User: The target is a flavoprotein domain-containing protein from Rothia, possibly just one domain of it: MDEKISLDFHRIHLHITGSVNAALVPYWINWSRRIYHDLIVTASVTESACRFVSIDALKSLTDGKAWIDSWGSDYPIQVHEGLEKYTDVVAIFPASINTIMQLASGFTNTPMQMAIQLTRLPVSIARAFPGDNNIIEDKLNNLISKRDNIVISKEMPAYSLSKKSWGGSTGFYYPFVLQSLQDLISDLNI

The starting design is a 64-residue minibinder: SKLEELKEMLEEIEEALAQVDELIMEAAEDDEEELDELMEIAFILVEQYMEVEEEIEEMEKKES

This is the structural model for those sequences.
């Protein structure tokens, strides 16, 4: 079912982290532009994700509102001064293991890490890694139990083209990310 | 060596993904068929990347 859901937000920021799934983000931004004409999409990309997705492609698809997540970059001043001035919601899309463990441990090593640690905006985590490690799962569960503005996006079954079979699941599916953010807004009554 | 060949394959896949990015940038915003074709190519490359990564990890385990 590709039915368009109603969104109570108008700006979404995609924080793109180090997974080969980052290579699929340009497709999803194009999809977002076709389906949600009034939704403003912006992006940040970690240095590790740059090997999988071009910053120039991201800038082309976001009207120039994409940047590399480093202190030396031209990131918007609102990332430092208050992320709510720049966007309505945040999606970590895809979320690498390293990104999640740093977030769960309180790290602020980059502008977006600091912004996400401090923000009260709705944040959705699109997992791009399997959920069969108990230490990782415990830290992730602890994070979301302490941060009522952070959710994990629902996973969908992943199909392997080389194996021609369904195997595993992925949280890297943009429509479920949008749904998780919409649900979170409703739960927070904002 | 085999490990070096696998790492070379990752670099080739990364270059191919960069070319797909360029094609997405050049595609008309409303050319859904072209964008869907590019997406299919990207999915294949991503899957191949993950398979090569897994093989590299297995070889590095054997060396530890």

Where does it sit?

Model: Its two helices lie across a target surface that includes Val20, Leu24, Tyr27, Arg33 and Arg34, the stretch from Arg51 to Ala57, and Ser160 to Ser162. The structures and every binding effect described here come from prediction, with no laboratory measurement behind them. Each variant is compared with the template, the best design so far.

User: Binder Tyr49 rests against target Val20 and Phe52. What does Tyr49Val do?

Model: The variant is a poorer predicted binder and has no reliable pose. Valine is probably too short to cover that hydrophobic patch.

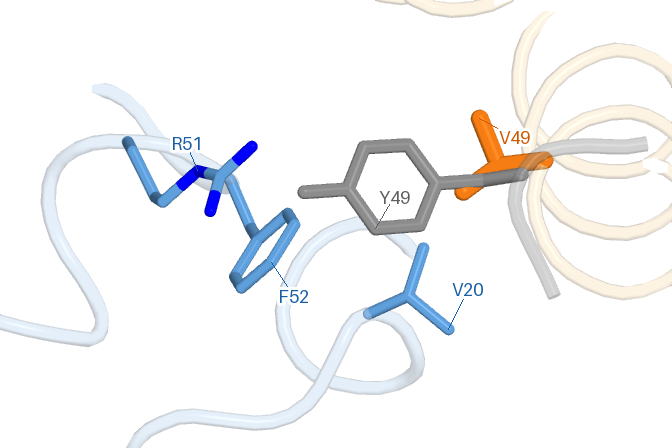
Tyr49Val near target Val20, Arg51 and Phe52, with the old side chain gray, the new one orange and target residues blue. Dashes in these pictures mark polar contacts in a single prediction; the discussion ignores those that don't recur across predictions.

User: And Leu35Tyr? The leucine only grazes target Asn30.

Model: That swap is computed to be unfavorable, leaving the binder's placement uncertain. So faint a contact explains little, though a bulky ring may fit poorly here.

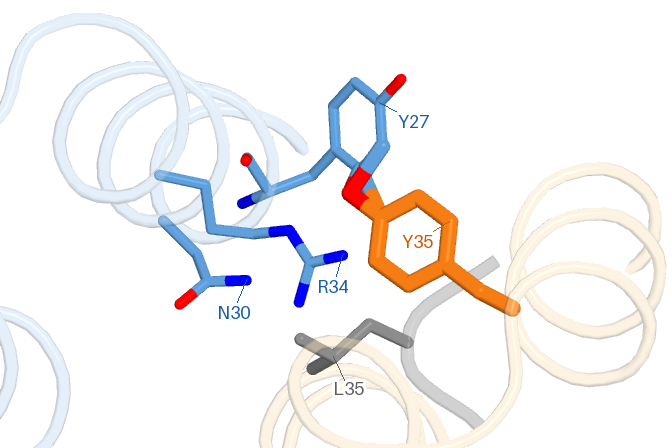
Leu35Tyr with target Tyr27, Asn30 and Arg34.

User: Binder Glu47 lies against target Ser160 and Leu161, hydrogen bonding to the serine and the leucine's backbone. What about Glu47Ala?

Model: It is predicted to be neutral, so the template stays. Alanine still touches Leu161 but loses the hydrogen bonds, suggesting that glutamate gains little from them.

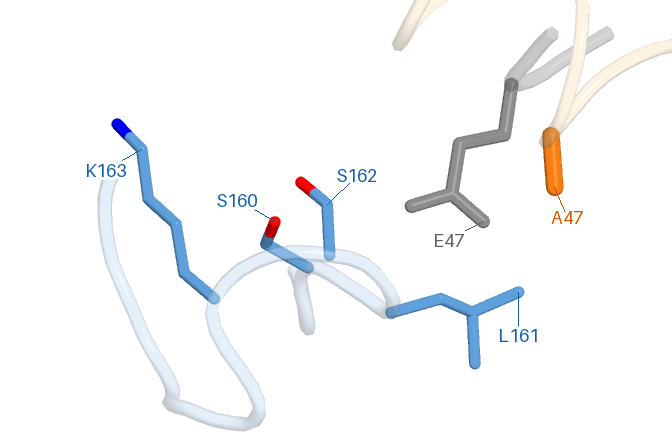
Glu47Ala beside target Ser160 to Lys163.

User: Binder Asp21 contacts target Ser54 and Ala57 and hydrogen bonds to the Ser54 backbone. How does Asp21Thr fare?

Model: The variant is less likely to bind, by the model, and no dependable pose emerges. Threonine's hydroxyl may be a poor substitute for a carboxylate accepting that backbone bond.

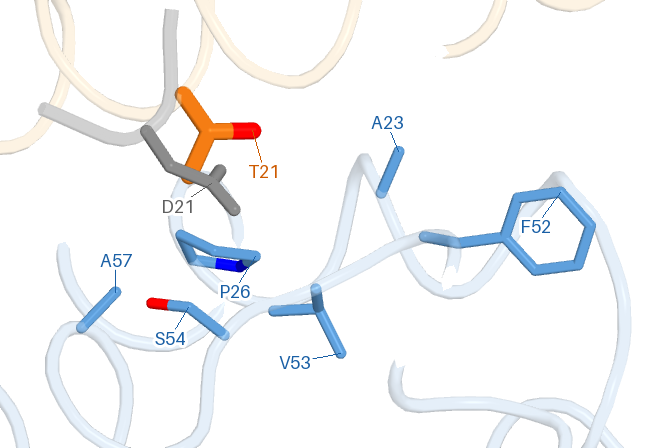
Asp21Thr with target residues including Val53, Ser54 and Ala57.

User: What about Glu32Asp, where the glutamate leans on target Arg34?

Model: Predicted binding is essentially unchanged, and the swap is not kept. The shorter aspartate only brushes Arg34, so close packing here seems dispensable.

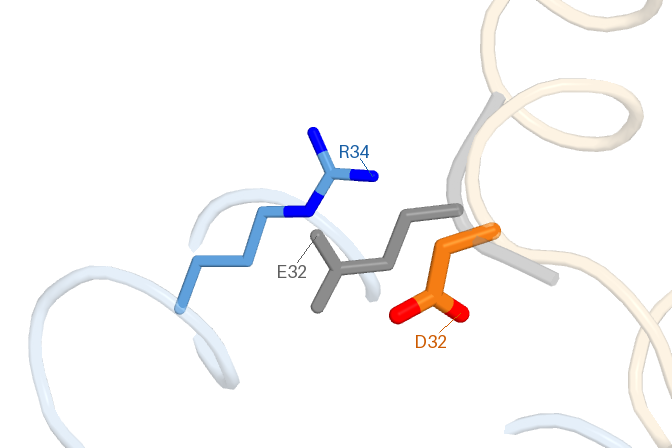
Glu32Asp near target Arg34, with the old binder laid onto the new pose.

User: Binder Met39 sits against target Tyr27. What happens with Met39Val?

Model: A weaker binder is expected, with no clear docking position. Methionine's long, flexible chain can spread over an aromatic ring, which short, branched valine probably cannot reach as well.

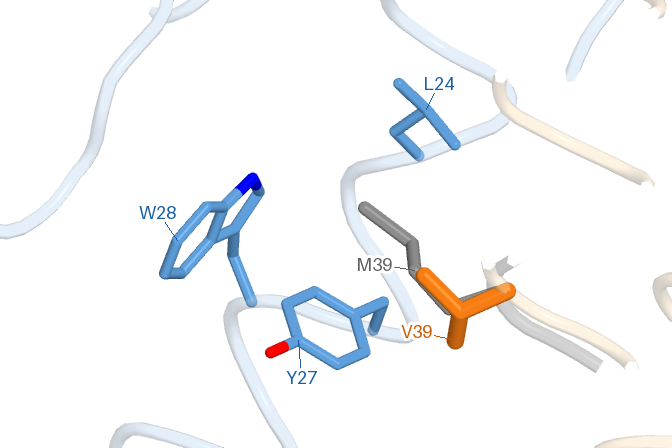
Met39Val with target Leu24, Tyr27 and Trp28.

User: And Asp36Ser, at a binder position with no consistent target contact?

Model: It is predicted to be deleterious, and the pose becomes uncertain. The template's contacts don't explain this.

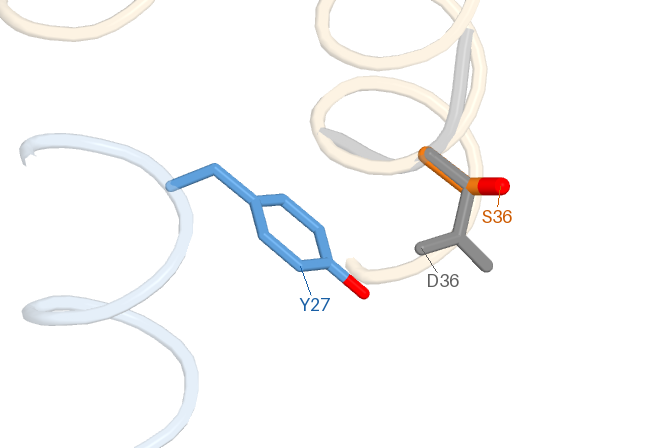
Asp36Ser near target Tyr27, with the variant laid onto the earlier design's pose.

User: Binder Ala18 also lacks a regular partner on the target. What does Ala18Lys do?

Model: The swap is computed to be favorable, and this variant becomes the template. Lysine hydrogen bonds to the backbone of target Cys50. Its length probably lets it reach a carbonyl that alanine cannot use.

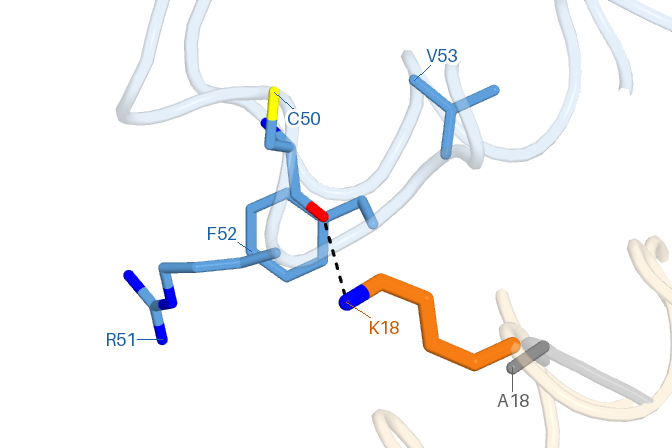
Ala18Lys beside target Cys50 to Val53.

User: In this template, binder Glu14 forms a salt bridge with target Arg51 and touches Phe52. How about Glu14Asp?

Model: The variant is a far poorer predicted binder, without a trustworthy pose. The charge is the same, so reach is the likely issue: aspartate is one carbon shorter and may miss Arg51.

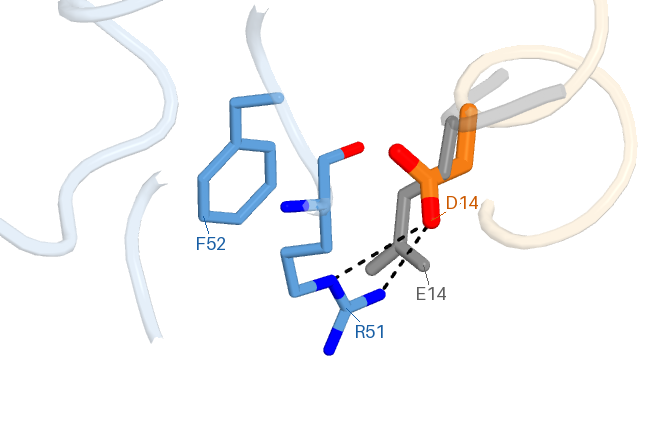
Glu14Asp with target Arg51 and Phe52.

User: Binder Asp21 now nestles against target Val53, Ser54 and Ala57, keeping its bond to the Ser54 backbone. What of Asp21Lys?

Model: This is predicted to be strongly deleterious, and the binder cannot be placed with confidence. Lysine is long, positive and unable to accept that hydrogen bond. Together with the threonine result, this suggests the spot suits a compact carboxylate.

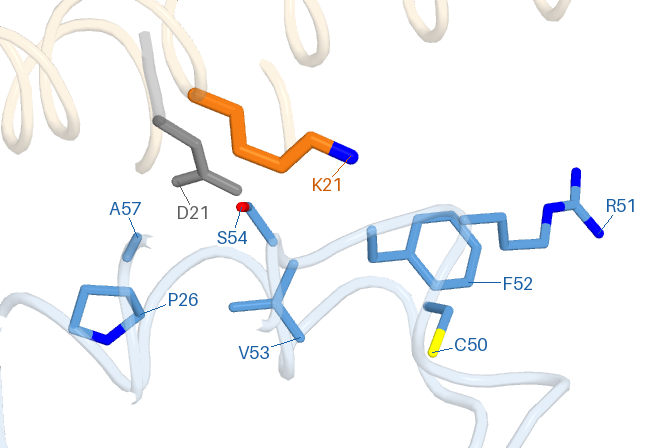
Asp21Lys with target residues including Val53, Ser54 and Ala57.

User: Besides covering target Val20 and Phe52, binder Tyr49 now hydrogen bonds to Arg51. What does Tyr49Phe do?

Model: By the model, the variant is less likely to bind, and its pose is unresolved. Phenylalanine keeps the ring but lacks the hydroxyl, so the bond to Arg51 probably matters. Valine lacks both features.

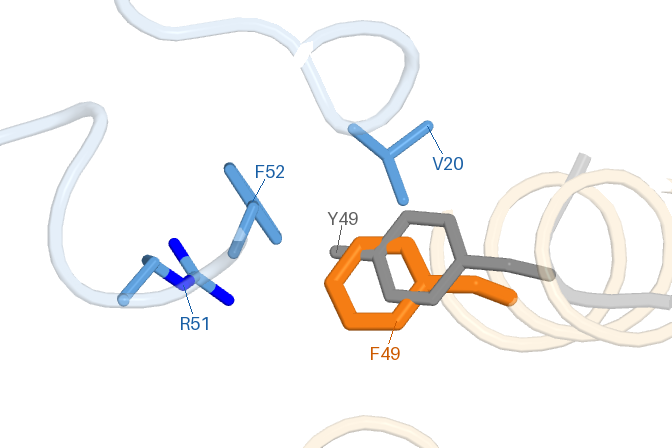
Tyr49Phe with target Val20, Arg51 and Phe52.

User: In the current template, binder Glu47 only rests on target Leu161. And Glu47Asp?

Model: The variant is expected to be a stronger binder and takes over as the template, carrying Lys18 along. Aspartate lies against target Ser160 and Leu161, hydrogen bonding to both Ser160 and Ser162 and to the backbone of Leu161 and Ser162. The shorter chain may hold its carboxylate where this loop can use it. That would also fit alanine doing about as well as glutamate.

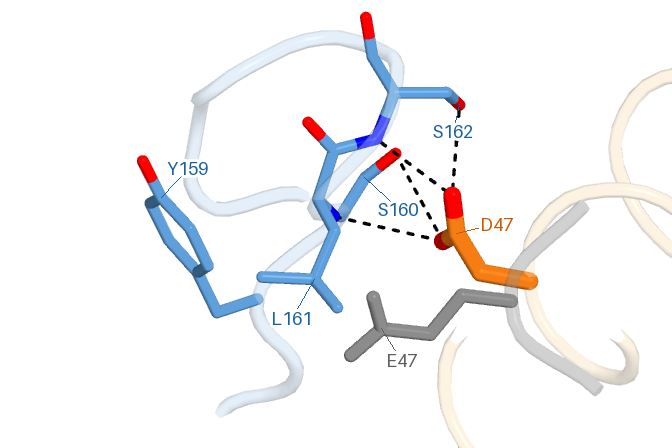
Glu47Asp beside target Tyr159 to Ser162.

User: Binder Met25 lies on target Asp56 and Ala57. What happens with Met25Ala?

Model: The result is a far better predicted binder, which becomes the template. Alanine touches the same target residues. Elsewhere, binder Glu14 packs against Arg51, and binder Asp21 gains a hydrogen bond to Ser54 while losing touch with Ala57. Binder Glu29 also comes near the like-charged target Asp63. Removing bulk probably lets the first helix seat more snugly, enough to outweigh any repulsion.

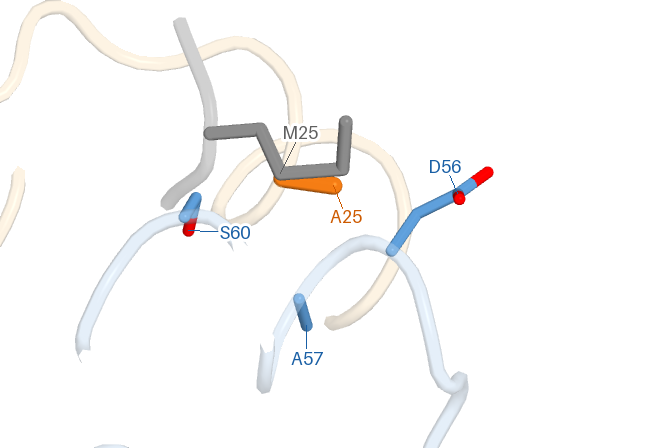
Met25Ala with target Asp56, Ala57 and Ser60.

User: What about Glu57Gln? That binder glutamate makes no lasting contact with the target.

Model: It is predicted to be neutral and is not carried forward. Glutamine finds no partner either, so this charge appears to matter little.

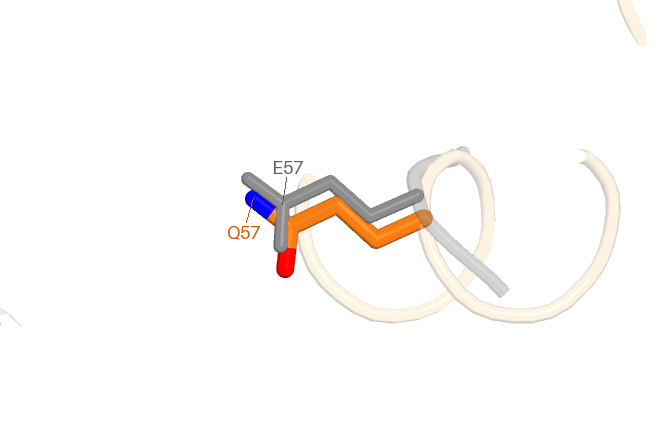
Glu57Gln, with no target residue close enough to be drawn.

User: And Glu58Asp, where the binder's glutamate is similarly unengaged?

Model: Computed binding stays about level, and the template stands. Aspartate likewise has no stable contact, which probably explains the tolerance.

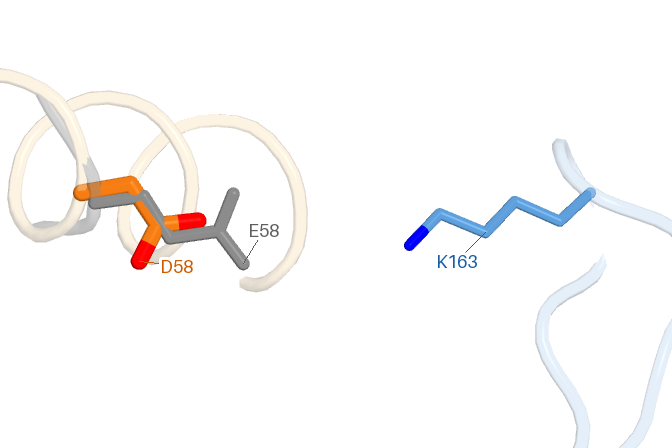
Glu58Asp with target Lys163.

User: Which design is best overall?

Model: The one combining Ala18Lys, Glu47Asp and Met25Ala: SKLEELKEMLEEIEEALKQVDELIAEAAEDDEEELDELMEIAFILVDQYMEVEEEIEEMEKKES

It is a far better predicted binder than the start, with a confidently modelled interface. The bonds seen when Lys18 and Asp47 were introduced are not among its steady contacts, so those explanations remain tentative. Binder Glu51 bonds to the backbone of target Leu161 and Ser162, and binder Asp36 now forms a salt bridge with target Arg34, a possible clue to the serine result.

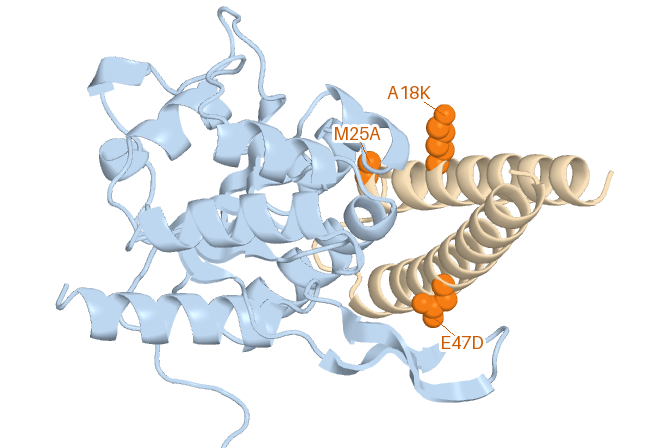
The whole final complex, with the target pale blue, the binder pale orange and side chains that differ from the start as orange spheres.

User: So what does this target want from a binder?

Model: On the first helix, the predictions favor a full-length glutamate at binder position 14 for target Arg51, lysine over alanine at 18, aspartate at 21 for Ser54, and a small alanine at 25 against Asp56 and Ala57.

On the second helix, they favor a long hydrophobic chain at 39 against target Tyr27, aspartate at 36 and 47, and tyrosine, hydroxyl included, at 49. Binder Phe43, Val46 and Met50 cover the hydrophobic patch around target Val20 and Leu24, while binder Glu29 and Glu54 pair with target Arg33 and Lys163, though no variant probes these.

The predictions argue against shortening binder residues 14, 39 or 49, putting threonine or lysine at 21, keeping methionine's bulk at 25, and placing tyrosine at 35 or serine at 36. Conservative swaps at 32, 57 and 58 make little computed difference.